Target, an RNA polymerase sigma-70 domain-containing protein from Alphaproteobacteria (possibly a single domain of it): MLMIALKNLDERERRILTQRRLVDDPLTLDELSKSFGISRERVRQVEVRAFEKLRKVVKNINYKSKNVNQ

Starting nanobody (VHH): EVQLVESGGGLVQPGGSLTLSCAASGSISSIYATAWYRQAPGKKRELVAEILSGGSQLYMDSVKGRFTISRDNAKNSVYLQMNSLRAEDTAVYYCAAIVIIGIFRLTRHWGQGTLVTVSS

Backbone model:
């Protein structure tokens, strides 16, 4: 489930989403900004975009599961 | 469940090299990513390099071209080769693993840390 859902993200999106939303001890925006060499606001934008992409993938998986008995 | 043991820290002159090792044991099949962090006195911890289970690597800008992260799956170990060391690389270096514990639930496990001192 997790690896399938993450396939639709590019590498930066995957790393930021994992570190910000999926791990129970998230890194701060400042820490990721320094590691990726991009602004805090850019990290936030990537996080939000990556999360929305993940939500869409999860919805599609659930939709396909409902339709398996058609 | 996952245990991490770092080694390889020490005192080195500017321009020198060190190799840090991080040996993983326990429930290692659930590791999603392994990374090196560092923390200098009075500064916040920063992500230095990360390798995903699929092999993709990330480096912070200040270490690109000088540091290399690698993995030996047969030994369940991750390495940080540090070349062209500078005084600003002085820090305690921590290995950390991100482990899958559920659907969209991950946890980070930390090693004990190994000190790297770059000084004349």

The site combined a hydrophobic patch (target Leu2, Leu6, Leu54), a helix and its following loop (Thr18 to Leu27), and a charged cluster (Glu11, Arg14, Arg15). The binder's CDR1 and CDR3 covered the patch, CDR3 followed the loop, CDR2 faced the cluster, and the framework met target Asp30 to Ser35. Numbering is sequential along each chain. All structures and binding changes came from computer prediction, and none was measured at the bench.

The first mutant carried F104L in CDR3, where Phe104 had rested against target Met1, Leu2, Ala5, Leu54 and Val58. Predicted binding was stronger, and this design became the parent, the running best on which further edits were made. Leu104 kept only target Leu2 and Leu54, so the patch may have rewarded the fit of a compact aliphatic group over the reach of a ring.

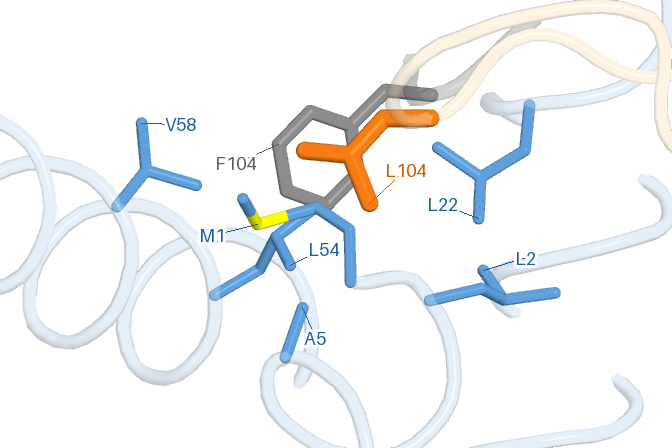
F104L beside target Leu2, Ala5, Leu54 and Val58, with the old side chain gray, the new one orange and the target's residues blue. Dashes in these pictures mark polar contacts in a single prediction; the text follows the consensus of the predictions, so the two can differ.

S56R replaced a CDR2 serine that hydrogen-bonded to target Glu11 and Arg15. The mutant was predicted to bind worse and was set aside. Arg56 lost those bonds and lay close to target Arg14, probably adding repulsion between like charges, while binder Leu52 came away from target Arg15.

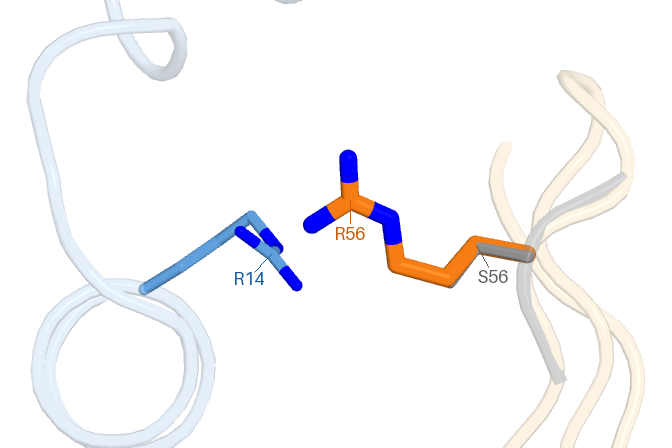
S56R near target Arg14, with the old binder overlaid on the new pose.

T34S+I98L changed CDR1 Thr34, which had no stable target contact, and CDR3 Ile98, which grazed target Gln19. The pair was predicted to be helpful and was carried forward. Ser34 still had no steady partner, but Leu98 packed against target Val23, and binder Tyr32 regained a contact with target Met3. Moving the branch point outward at position 98 may have improved the fit, although neither edit was tested alone.

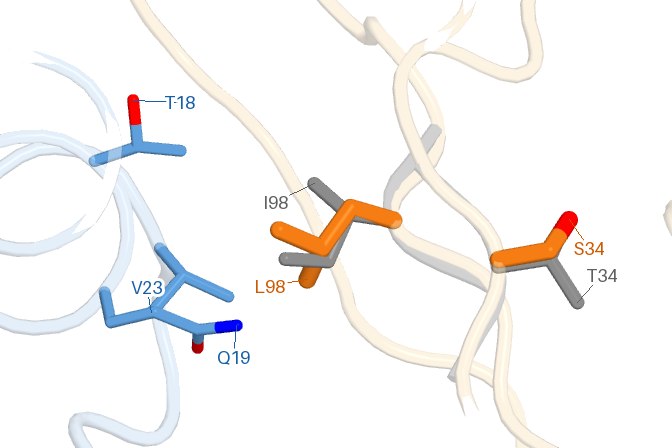
T34S+I98L with target Thr18, Gln19 and Val23.

Next came Y59E+L106I. Tyr59 in CDR2 only brushed target Ser35, whereas Leu106 in CDR3 lay against target Thr18, Leu22 and Val23 and paired its backbone with those of Leu22 and Asp24. Predicted binding was weaker, and the parent stood. Glu59 had no lasting contact. Ile106 kept the backbone bonds but exchanged target Thr18 for Leu2, and the framework lost contacts with target Glu31, Lys34 and Ser35. Either edit could have been responsible.

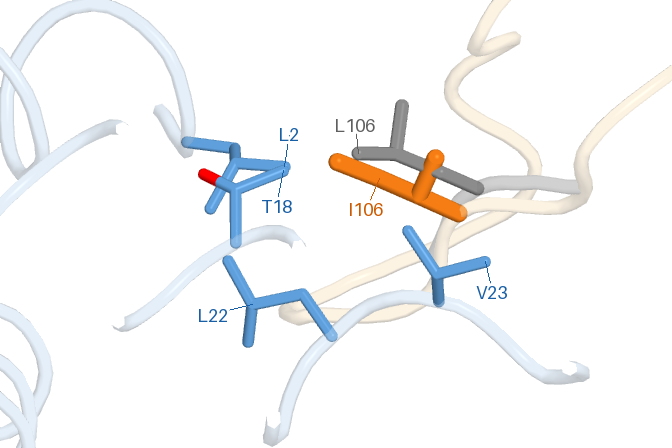
L106I among target Leu2, Thr18, Leu22 and Val23.

L58G+L104F altered CDR2 Leu58, which leaned on target Arg15 and Phe36, and Leu104, which touched target Leu2 and Leu54. The combination was predicted to be harmful and was dropped. Gly58 only skimmed target Glu11 and Arg15, while Phe104 added target Ala5 and Val58. Glycine has no side chain to pack, which may have mattered, but the returning ring was an equally plausible cause.

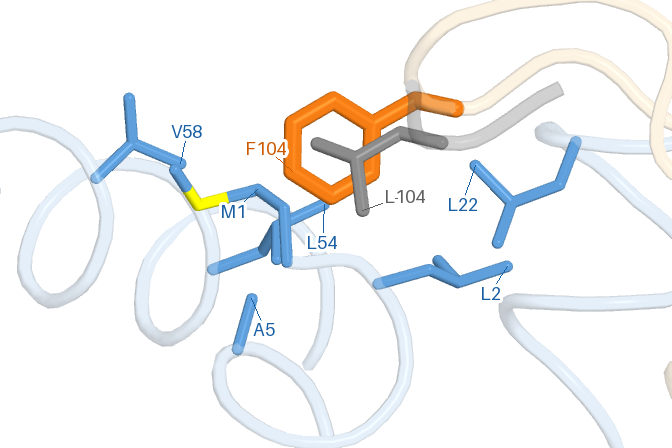
L104F facing target Leu2, Ala5, Leu54 and Val58.

L106I was then made alone, at the leucine seated on target Thr18, Leu22 and Val23. This mutant was predicted to bind worse than the parent. Ile106 again preserved the backbone pairing and traded target Thr18 for Leu2, and binder Leu104 lost its own contact with that target leucine. Because the two isomers are similarly hydrophobic, shape was the likely issue: isoleucine branches closer to the backbone.

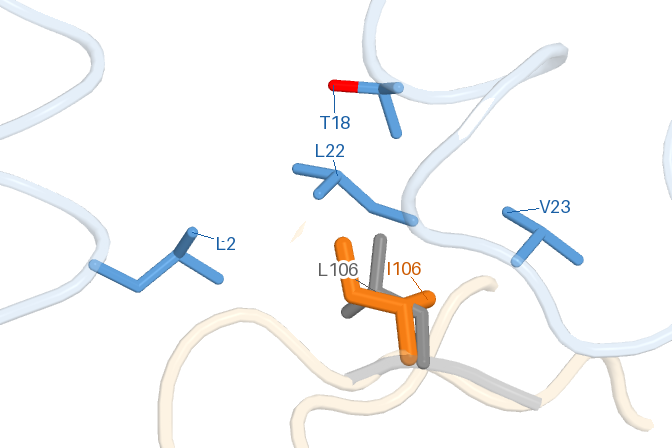
L106I with target Leu2, Thr18, Leu22 and Val23.

S56T+L98R changed the serine bonded to target Glu11 and Arg15 and the leucine covering target Val23. Predicted binding was far weaker, and no reliable complex emerged, so contacts could not explain the result. Burying a charge beside a valine would be costly, though threonine's extra methyl group could also have interfered.

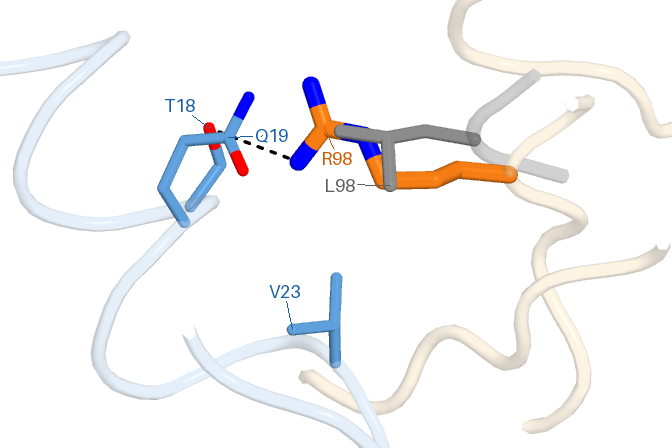
L98R near target Thr18, Gln19 and Val23.

In S56K+I100Y, the same hydrogen-bonding serine was edited along with CDR3 Ile100, a neighbor of target Leu2. The edits were predicted to be damaging and were not kept. Tyr100 held that contact, but Lys56 merely packed against target Glu11, and framework Leu47 let go of target Ser35. As with arginine, a long basic side chain seemed a poor substitute for serine's short-range hydrogen bonds, although the tyrosine's share was unknown.

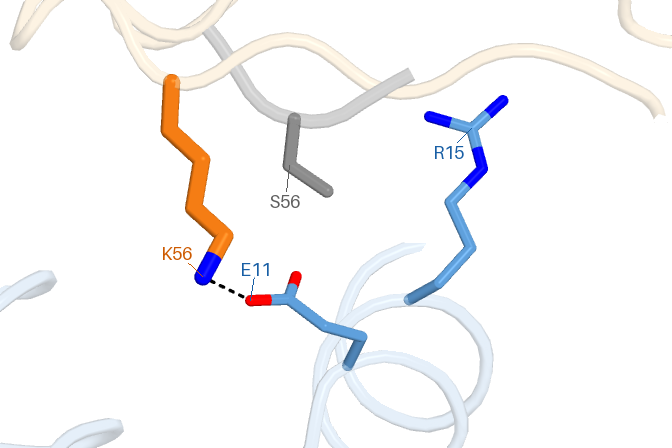
S56K beside target Glu11 and Arg15.

R108Y replaced a CDR3 arginine that hydrogen-bonded to target Gln19 and the backbone of Asp25 while lying across Val23 and Leu27. The mutant was predicted to bind far worse. Of those contacts, Tyr108 retained only the bond to target Gln19, and binder Tyr32 and Tyr37 lost target Thr18 and Leu27, respectively. A rigid ring apparently could not follow the loop as arginine's flexible stem and polar tip had.

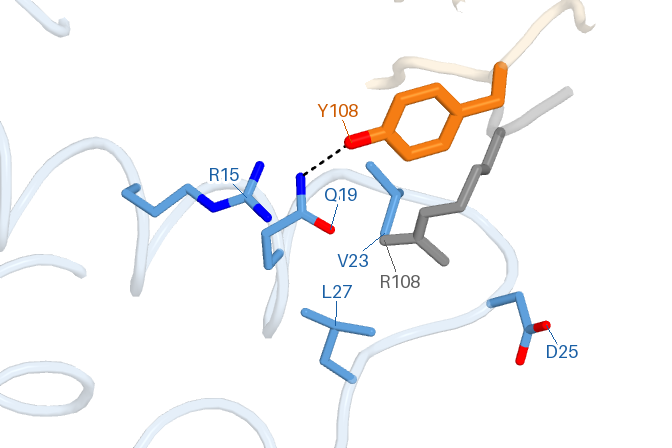
R108Y with target Gln19, Val23, Asp25 and Leu27.

R108V put a small hydrophobic residue in place of that arginine, the binder's link to target Gln19, Val23, Asp25 and Leu27. It was predicted to be very harmful, and the mutant could not be placed on the target with confidence. Valine was presumably too short to span the loop, and its side chain cannot form hydrogen bonds.

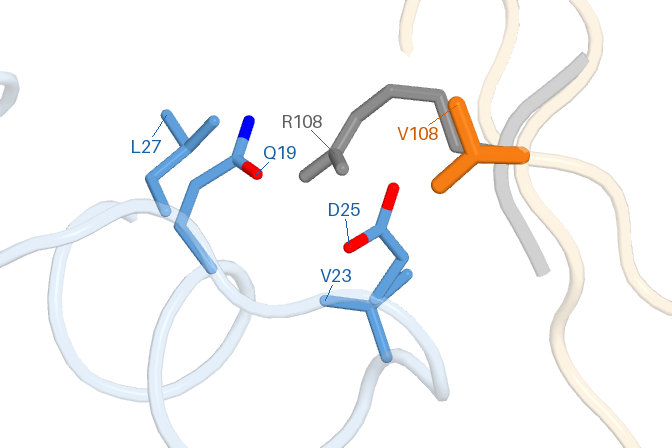
R108V overlaid on the parent's pose, near target Gln19, Val23, Asp25 and Leu27.

L58G+R105S edited the leucine against target Arg15 and Phe36 and a CDR3 arginine that scarcely reached target Leu22. Predicted binding was weaker, leaving the parent unchanged. Ser105 remained just as peripheral, while Gly58 lost target Phe36 and only grazed Arg15. The missing packing at position 58 may have contributed, despite a new backbone hydrogen bond from binder Gln57 to target Arg15, but neither edit was tried alone.

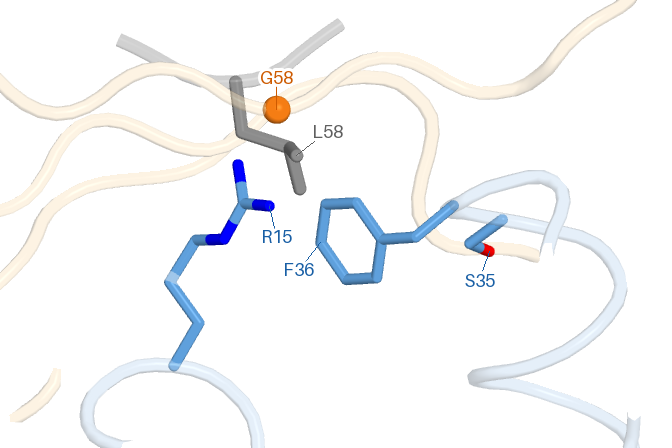
L58G beside target Arg15, Ser35 and Phe36.

R105L+L106T changed the same lightly engaged arginine and the adjacent leucine, which sat on target Thr18, Leu22 and Val23. Together they were predicted to be severely damaging. Leu105 picked up target Val23. Thr106 kept the backbone pairing and added a hydrogen bond to the backbone of target Leu22, but lost the leucine's packing. An extra polar bond seemed not to repay the loss of hydrophobic contact.

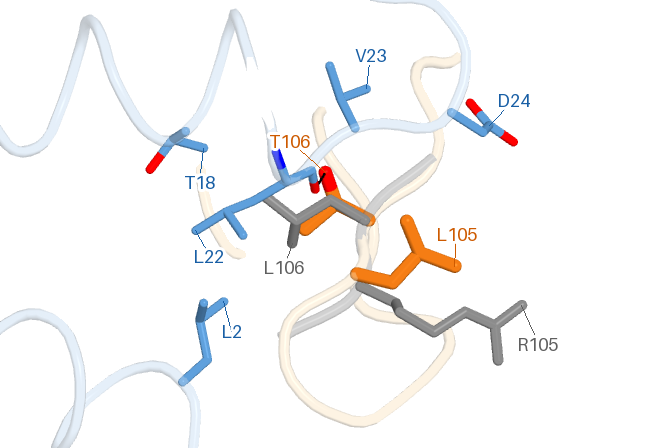
R105L+L106T with target Thr18, Leu22, Val23 and Asp24.

Y32K+R105E replaced CDR1 Tyr32, which spread over target Leu2, Met3, Leu6 and Thr18, and reversed the charge of the arginine near target Leu22. Predicted binding was much weaker, with no dependable pose to inspect. Putting lysine on a largely nonpolar surface was a plausible cause, but its effect could not be separated from the glutamate's.

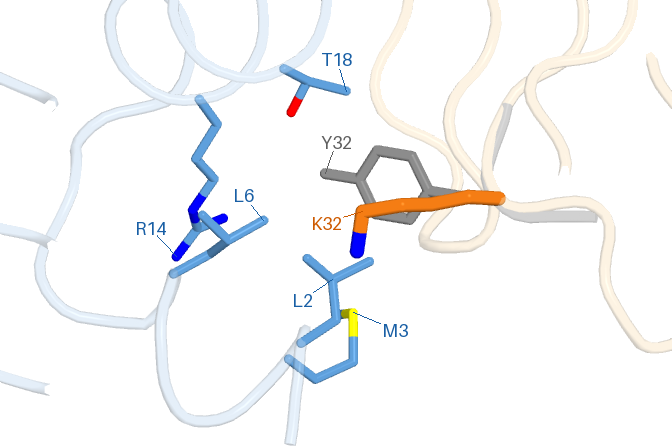
Y32K overlaid on the parent's pose, with target Leu2, Met3, Leu6 and Thr18.

L104F by itself exchanged the leucine touching target Leu2 and Leu54 for the original ring. The mutant was predicted to bind worse, so leucine stayed. Phe104 again reached target Met1, Ala5 and Val58 as well, while framework Glu46 lost its packing with target Lys34. This agreed with the first mutant: touching more residues did not necessarily mean fitting better.

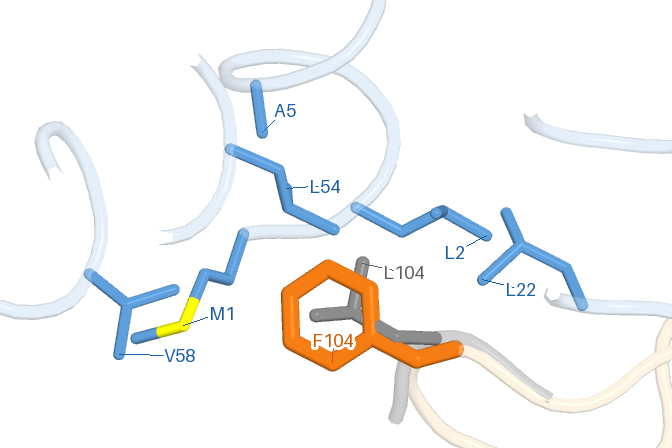
L104F among target Met1, Leu2, Ala5, Leu54 and Val58.

E50N+L106S edited CDR2 Glu50, which formed a salt bridge with target Arg15 and a hydrogen bond with Gln19, and the leucine on target Thr18, Leu22 and Val23. The pair was predicted to be highly damaging. The nanobody adopted a different pose, with Asn50 at target Arg14 and Leu22, and Ser106 at target Arg21 and Phe51. Losing a charged anchor and a hydrophobic one together probably left too little to hold the original orientation.

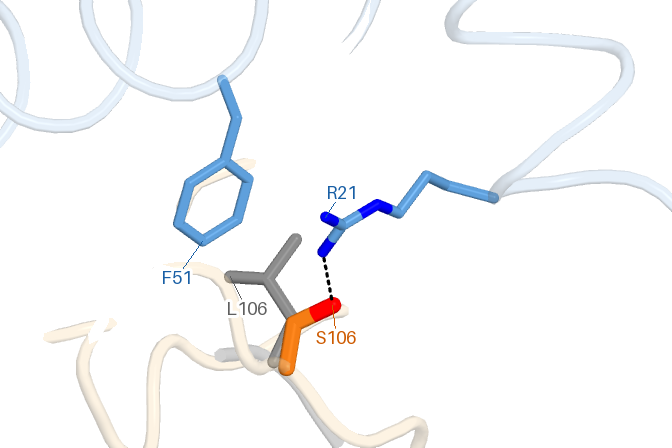
L106S near target Arg21 and Phe51, with the old binder overlaid on the new pose.

L98H+R108K altered the leucine on target Val23 and the arginine spanning target Gln19, Val23, Asp25 and Leu27. The mutant was predicted to bind far worse and was discarded. Its pose was too uncertain to yield contacts. Lysine keeps the charge but lacks arginine's broad hydrogen-bonding tip, and histidine is more polar than leucine, so either edit could have loosened the hold around target Val23.

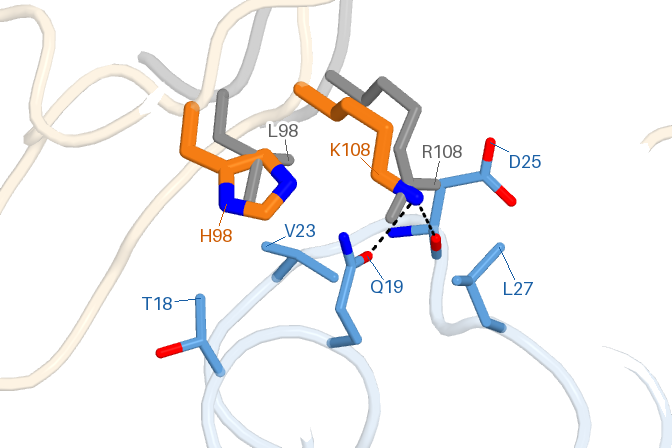
L98H+R108K with target Gln19, Val23, Asp25 and Leu27.

L52E+L58Q changed two CDR2 leucines that both lay against target Arg15, with Leu58 also touching target Phe36. Predicted binding was stronger, and the mutant became the parent. Glu52 packed along target Arg14 and Arg15 and formed a salt bridge with Arg14. Gln58 preserved the leucine's contacts, although framework Leu47 lost its backbone bond to target Ser35. An acid facing two arginines offered the simplest explanation, but the gain could be assigned only to the pair.

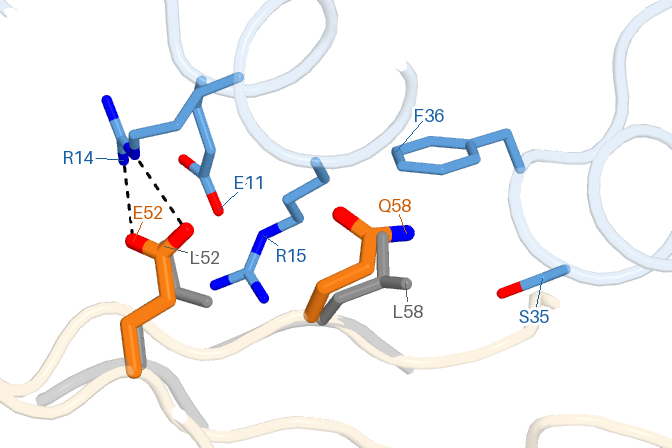
L52E+L58Q beside target Glu11, Arg14, Arg15 and Phe36.

E52D+R108Y shortened the acid paired with target Arg14 and replaced the arginine along target Gln19, Val23 and Leu27, which in this parent also formed a salt bridge with target Asp25. Predicted binding was far weaker, and the parent was retained. No trustworthy pose was obtained. R108Y alone had already been predicted to be very harmful, so the result said little about aspartate at position 52.

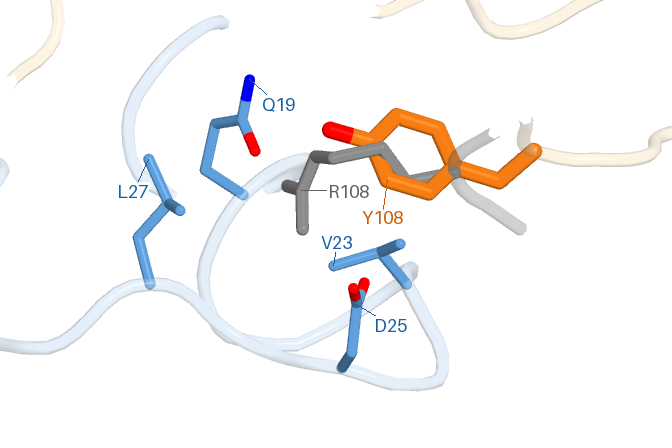
R108Y overlaid on the parent's pose, near target Gln19, Val23, Asp25 and Leu27.

The best design overall carried T34S+L52E+L58Q+I98L+F104L and was predicted to bind far better than the starting nanobody, with a confidently modelled interface.

Final nanobody: EVQLVESGGGLVQPGGSLTLSCAASGSISSIYASAWYRQAPGKKRELVAEIESGGSQQYMDSVKGRFTISRDNAKNSVYLQMNSLRAEDTAVYYCAALVIIGILRLTRHWGQGTLVTVSS

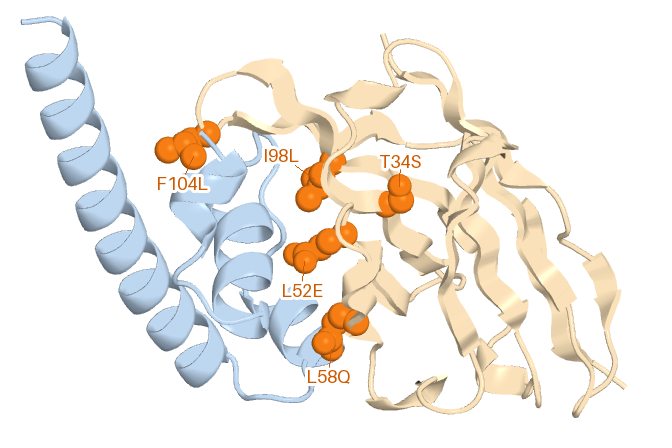
The final complex, with the target pale blue, the binder pale orange and the side chains that differ from the start as orange spheres.

The predictions favored a binder anchored on the target's helix and loop by CDR3. Position 106 called for leucine, packed on target Thr18, Leu22 and Val23, and position 108 for arginine, reaching target Gln19 and Asp25. On the hydrophobic patch, leucine was preferred to phenylalanine at binder position 104, alongside Tyr32 and Ile100, while Leu98 covered target Val23. Opposite the charged cluster, the favored CDR2 was acidic and polar: Glu50 and Glu52 paired with target Arg15 and Arg14, the small Ser56 supplied hydrogen bonds, and Gln58 was long enough to pack on target Phe36. Framework Lys44, Arg45 and Glu46 added salt bridges to target Asp30, Glu31 and Lys34, though they were never varied.

The predictions argued against replacing binder Arg108, putting a beta-branched or small polar residue at 106, or placing a basic side chain at 56. With less certainty, since these edits came only in pairs, they also disfavored glycine at 58, lysine at 32, and arginine or histidine at 98.